# Mutating a minibinder against a Methylovulum DUF6156 protein

A phenylalanine sits on a strand of our target, a DUF6156 family protein from Methylovulum, in a site it shares with several tyrosines. A 90-residue minibinder meets this surface with its second and third helices. All structures and outcomes here come from model predictions, and none from experiment.

Target sequence, possibly one domain of the protein: MNDKPLMNDTTARYFLSYSSVKLPLKLVNEITEADLNYRNFYYRGYYDAAGQLLHCQKIVYNEEASEHHYRYDENGMLVWAQISEDDEVREIDL

Starting binder: NEEIEEEIEGLSEAGKAAVEDGKIILQEALLEFAANPSLKAKKKAARRSLKELKLTVKAIKKANLEQSEKNIAIRIVRGYEKQVEALLAQ

Backbone model:
């Protein structure tokens, strides 16, 4: 239902890269908003209070190149992911 | 290598950032290539990275930088392109 449904009321965090292709992505090399002035490639991530990555976007020249959404069970295990890239959307049930 | 790192150190902050963007793209390409299970997936990721490196070169050409600095940065990033092209050739 909700177009921005994930209740990540939190401030976005920004990162230069990721360290593994396993899901959920592990974003690394955190930077500040001031650092964005020098970057054309970065990741914007949103975390819940438990520190789990709920949603992230790869930004390329101020445009979203891809987007990941994640859902976890009550034990913190990833149970669902959605990946949007190049006009393709795929869902992964775990 | 050491010689390339010295050249990078001599660039302006904007030039360093552009080269670092290229270096990160290459690192992700290598990670994706090693980790993806099929050749099709490996090459798809590599093609995306190559496109991003070409955008980086294009951005350097348009930047407000001295031409000598642009030449250095472009050469370095094109070296990264060659590495990604080698992945695609496998």
């Amino acid at each position: 239902m909700n177009d921005k449904p994930l209740m990540n009321d939190t401030t976005a965090r920004y990162f230069l890269s990721y360290s593994s292709v396993k899901l959920p992505l592990k974003l690394v090399n955190e930077i500040t908003e001031a650092d964005l002035n020098y970057r054309n490639f970065y990741y914007r991530g949103y975390y819940d209070a438990a520190g789990q990555l709920l949603h992230c976007q790869k930004i390329v020249y101020n445009e979203e190149a891809s987007e990941h959404h994640y859902r976890y069970d009550e034990n913190g295990m990833l149970v669902w992911a959605q990946i949007s890239e190049d006009d393709e959307v795929r869902e992964i049930d775990l | 290598n050491e010689e390339i790192e010295e050249e990078i150190e001599g660039l302006s902050e904007a030039g360093k950032a552009a080269v670092e963007d290229g270096k990160i793209i290459l690192q992700e390409a290598l990670l994706e290539f090693a980790a993806n299970p099929s050749l099709k997936a490996k090459k798809k990721a590599a093609r995306r990275s190559l496109k991003e490196l070409k955008l980086t070169v294009k951005a350097i050409k348009k930047a407000n930088l001295e031409q000598s600095e642009k030449n250095i940065a472009i050469r370095i990033v094109r070296g990264y392109e060659k590495q990604v092209e080698a992945l695609l050739a496998q």

Each step mutates the working design, the best binder so far, and is judged against it.

## Step 1: E28→R

Consider E28→R, which is predicted to weaken binding greatly. The helix 2 glutamate hydrogen-bonds to the target's S17 and Y43 and rests against its Y18. With arginine, the model cannot place the binder reliably. Those hydroxyl-bearing partners may need an acceptor, which arginine's side chain cannot supply. E28 stays.

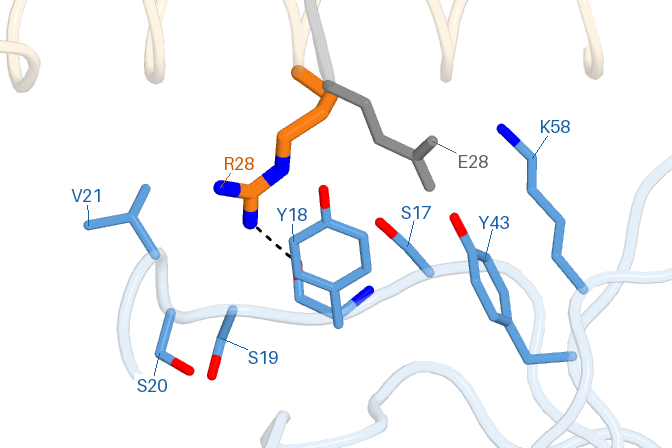
E28→R near target S17, Y18 and Y43, with the old side chain gray, the new one orange and target residues blue. In every panel, a dashed line is a polar contact in that particular model; the description keeps to bonds found in a majority of the models.

## Step 2: E52→A

The E52→A variant has much lower predicted affinity. On helix 3, glutamate lies against the target's F41 and forms a salt bridge with its K58. Alanine keeps only the F41 contact. Binder E28 picks up K58 but loses its bond to target S17. Lost charge or lost bulk could be responsible, and the mutation is dropped.

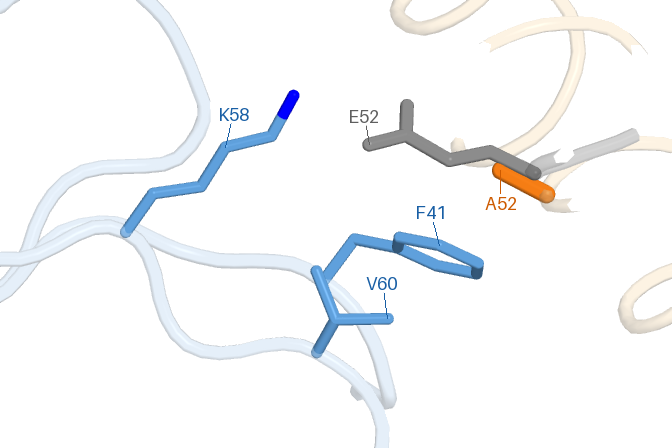
E52→A beside target F41, K58 and V60.

## Step 3: T56→V

Per the model, T56→V probably boosts affinity. This helix 3 threonine only grazes the target's F41 and Y61, whereas valine settles against F41. Replacing a hydroxyl with a methyl likely gives the ring a better nonpolar partner of similar size. V56 joins the working design.

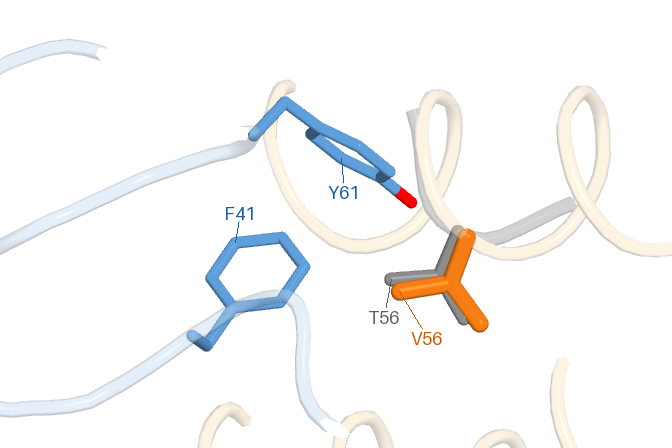
T56→V beside target F41 and Y61.

## Step 4: E28→D and L55→I

Consider E28→D with L55→I, a pair expected to worsen binding sharply. The shorter aspartate still reaches the target's S17 and Y18, but loses the bond to Y43. On helix 3, isoleucine meets target F41 and V60, giving up leucine's packing and backbone hydrogen bond with Y61. Either loss could matter, and neither mutation is kept.

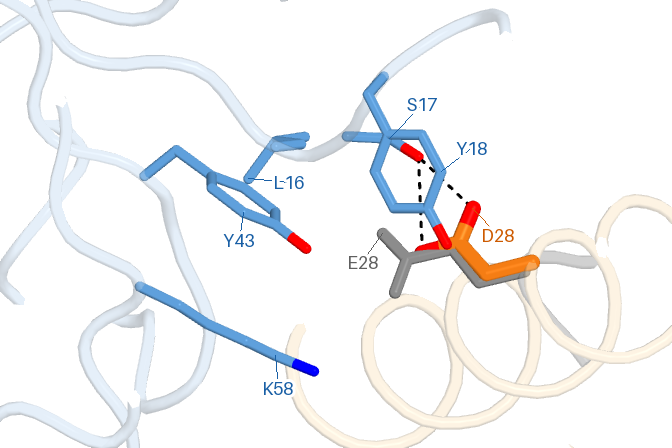
E28→D among target S17, Y18 and Y43.

## Step 5: E28→D and E32→R

With E28→D and E32→R, computed affinity falls far below the working design's. The two helix 2 glutamates had hydrogen-bonded to the target's S17, Y43 and Y18, and the variant has no dependable binding geometry to inspect. Aspartate is a shared suspect with the previous step, though it is not tested alone. Both glutamates remain.

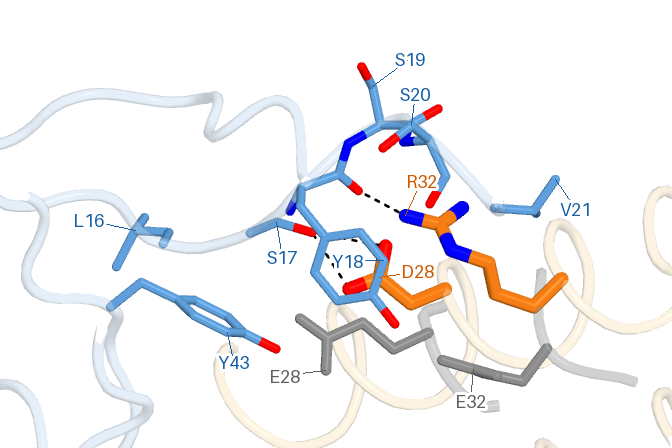
E28→D and E32→R near target S17, Y18, V21 and Y43.

## Step 6: N36→L and A59→H

The model suggests that N36→L with A59→H raises affinity. Leucine brushes the target's V21 from a binder loop where asparagine had no lasting contact. On helix 3, histidine leans on target Y61 as alanine did, but offers a ring. Either could help by burying more surface, and both carry forward.

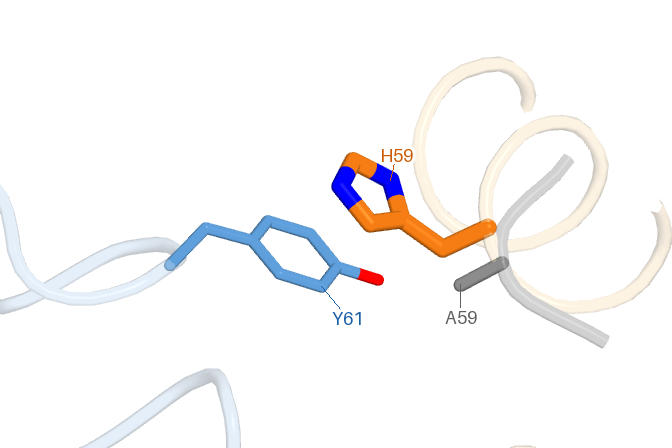
A59→H beside target Y61.

## Step 7: L11→F, A14→E, A17→V and L31→M

Take L11→F, A14→E, A17→V and L31→M, which together improve predicted binding. On helix 2, E14 gains contact with the target's Y38, and V17 extends from Y38 to R39. M31 keeps target Y18 and S20 but loses S19, while loop position 11 makes no steady contact before or after.

Fuller coverage around target Y38 is a plausible reason, but no single mutation can take credit. All four are adopted.

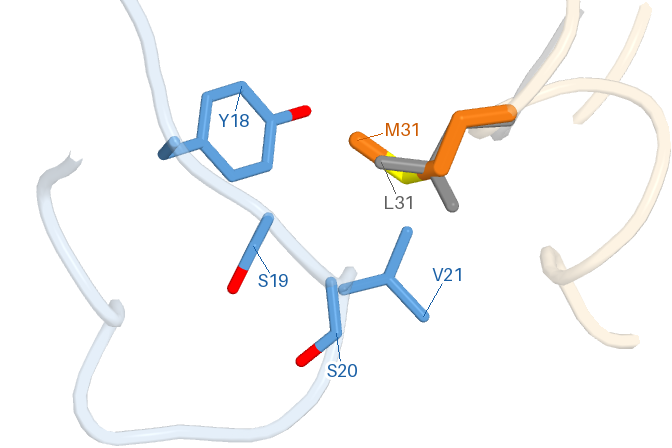
L31→M beside target Y18, S19, S20 and V21.

## Step 8: I25→A

For I25→A, modelled affinity is lower. The helix 2 isoleucine presses against the target's F41, which alanine scarcely reaches. As at binder position 56, the ring seems to favor more nonpolar contact. I25 stays.

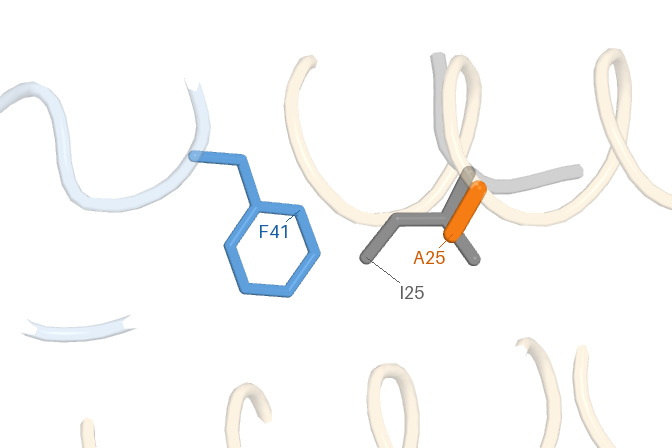
I25→A beside target F41.

## Step 9: E13→L and E52→Y

Per the model, E13→L with E52→Y probably leaves affinity about the same. On helix 2, leucine preserves the contact with target Y38. Tyrosine gives up the salt bridge but lies across the target's F41, K58 and V60, so added packing may offset the lost charge. The working design is unchanged.

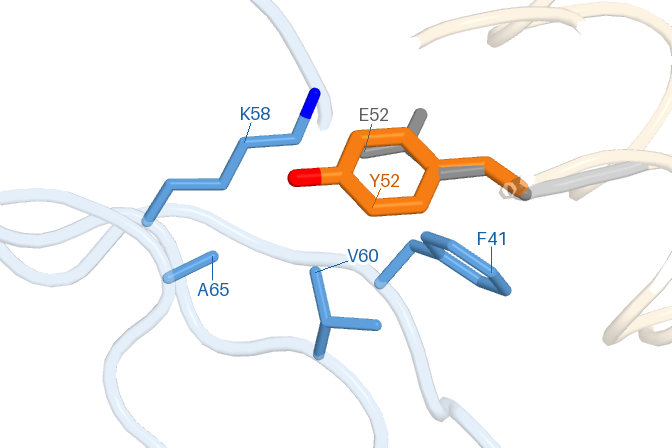
E52→Y among target F41, K58, V60 and A65.

## Step 10: E13→M

Consider E13→M, which is expected to leave binding much as it is. Methionine touches the target's Y38, as glutamate does. Elsewhere, binder H59 gains a hydrogen bond to target Y61, while binder D21 loses one to the backbone of target N40. The mutation is not kept.

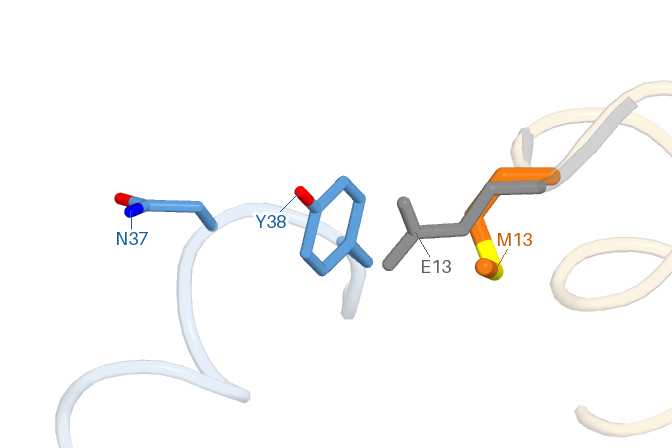
E13→M near target N37 and Y38.

## Step 11: E13→H

The E13→H variant has predicted affinity similar to the working design's. Histidine also rests on the target's Y38. Acidic, aliphatic and ring-shaped side chains all manage this contact, suggesting that it demands little specific chemistry. E13 remains.

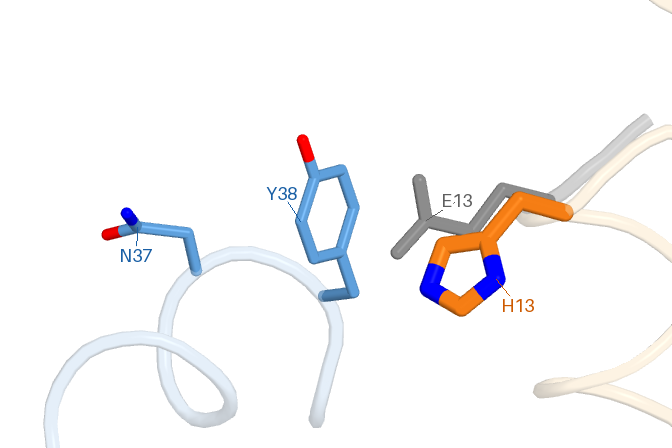
E13→H near target N37 and Y38.

## Step 12: E14→R and I24→E

According to the model, E14→R with I24→E probably lowers affinity. Arginine still meets the target's Y38, and glutamate still meets its L16, now putting a charge against a nonpolar side chain. Binder E28 and L55 also lose hydrogen bonds to target S17 and Y61, respectively. The mismatch at L16 is a plausible cause, though the pair cannot be separated. Both are discarded.

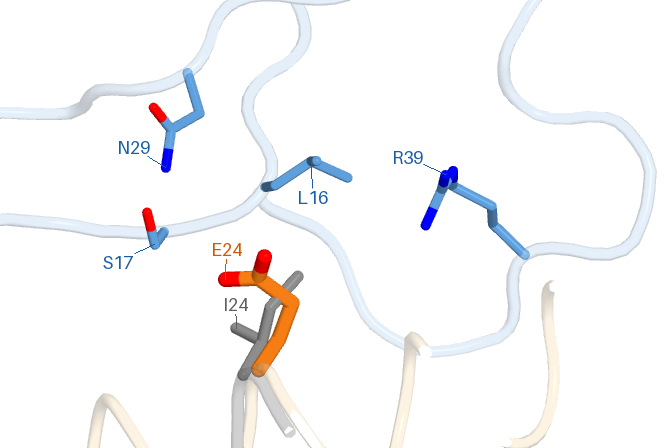
I24→E near target L16, S17, N29 and R39.

## Step 13: E14→K and E28→Y

Now consider E14→K with E28→Y, predicted to weaken binding severely. Lysine lets go of the target's Y38. Tyrosine keeps target Y18 and hydrogen-bonds to K58, but forfeits the bonds to S17 and Y43. Binder D21 also loses its salt bridge with target R39. This fits a need for glutamate at 28, although lysine may contribute. Neither is retained.

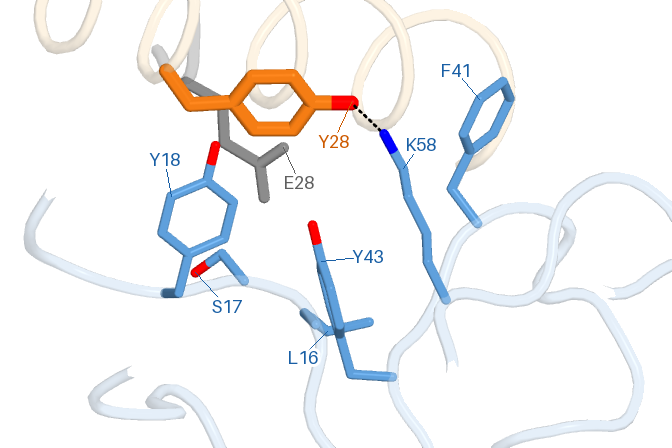
E28→Y among target S17, Y18, Y43 and K58.

## Step 14: A34→E and A45→S

With A34→E and A45→S, computed affinity is about level with the working design's. These positions, on helices 2 and 3, make no lasting target contact in either form, which probably explains the indifference. Both alanines stay.

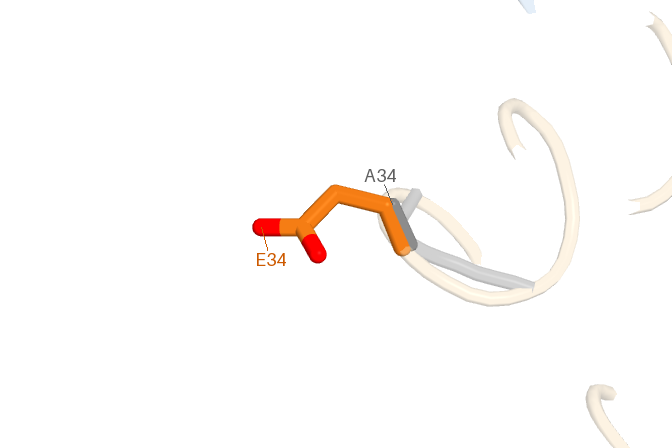
A34→E, with no target residue close enough to draw.

## Step 15: E20→M, D21→E, I24→M and R48→Y

Per the model, combining E20→M, D21→E, I24→M and R48→Y likely reduces affinity. Helix 2 positions 20 and 21 both lose salt bridges to the target's R39, although E21 still touches it and bonds to the backbone of N40 and F41. M24 keeps target L16.

On helix 3, Y48 loses the salt bridge to target E85 and only skims K58, V60 and A65. Lost charge pairing may be the cost, but no mutation is isolated. The set is dropped.

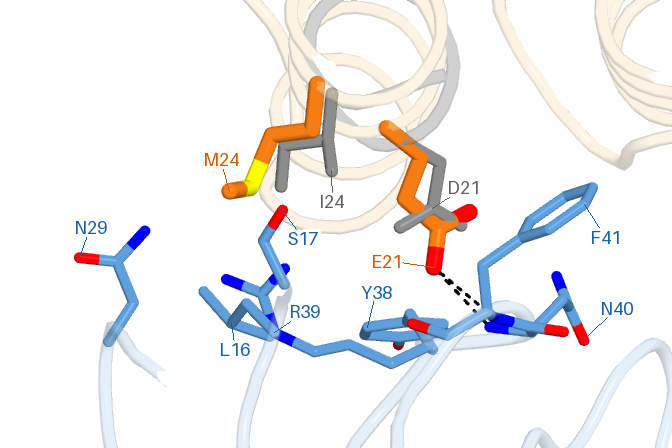
D21→E and I24→M near target L16, R39, N40 and F41.

## Step 16: E52→V

Consider E52→V, which leaves predicted binding about the same. Valine loses the salt bridge to target K58 but contacts both F41 and V60. Binder E28 pairs with K58 instead, as it does with alanine or tyrosine at 52, so that cannot explain their differing outcomes.

Reaching target V60, as valine and tyrosine do, may be what compensates, though alanine is tested in an earlier design. E52 stays.

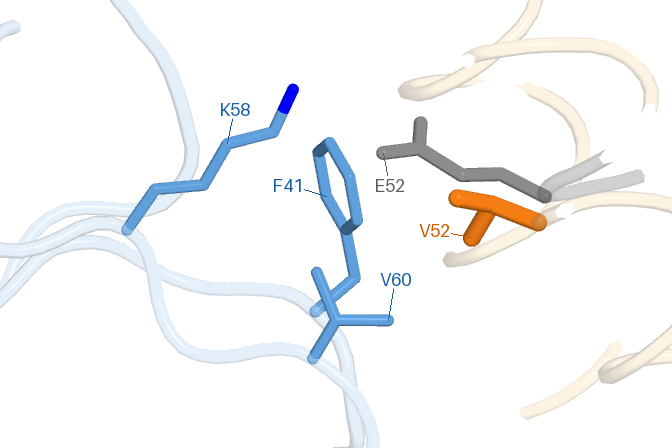
E52→V beside target F41, K58 and V60.

## Step 17: R48→E

The R48→E variant shows little change in modelled affinity. Arginine pairs with the target's E85 but sits near its positive K58. Glutamate sheds both interactions and approaches the target's negative D86. Arginine's attraction and repulsion may roughly cancel, leaving little to lose. R48 is retained.

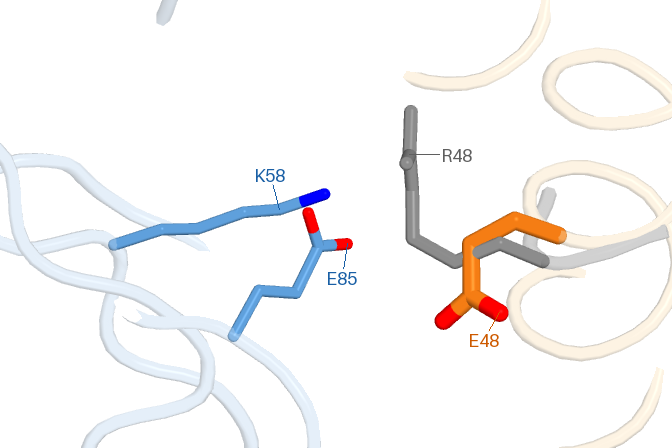
R48→E near target K58 and E85.

## The resulting design

The best design is the one from step 7, carrying L11→F, A14→E, A17→V, L31→M, N36→L, T56→V and A59→H. Its predicted binding is far better than the starting binder's, and the model is confident in the interface.

Final binder: NEEIEEEIEGFSEEGKVAVEDGKIILQEALMEFAALPSLKAKKKAARRSLKELKLVVKHIKKANLEQSEKNIAIRIVRGYEKQVEALLAQ

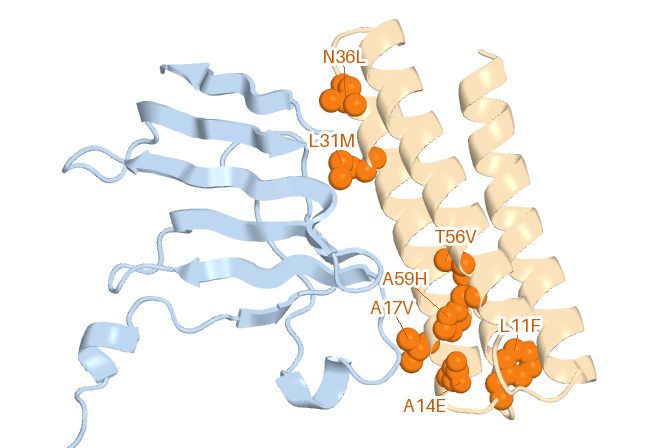
The final complex, with the target pale blue, the binder pale orange and side chains that differ from the start as orange spheres.

## What this target wants

The predictions favor glutamate at binder position 28, bonded to the target's S17 and Y43. Every variant replacing it fares far worse, although only arginine is tested alone. Around target F41, they favor branched nonpolar side chains, isoleucine at 25 and valine at 56, and accept glutamate, valine or tyrosine at 52. Alanine is best avoided at 25 and 52.

Grouped mutations give more tentative support to a nonpolar residue at 24 against target L16, acids at 20 and 21 paired with target R39, and leucine at 55 against target Y61. The same caution applies to E14 and V17 on target Y38, M31 on target Y18, L36 on target V21 and H59 on target Y61. Binder positions 13, 34, 45 and 48 tolerate the mutations tried, with no clear predicted gain.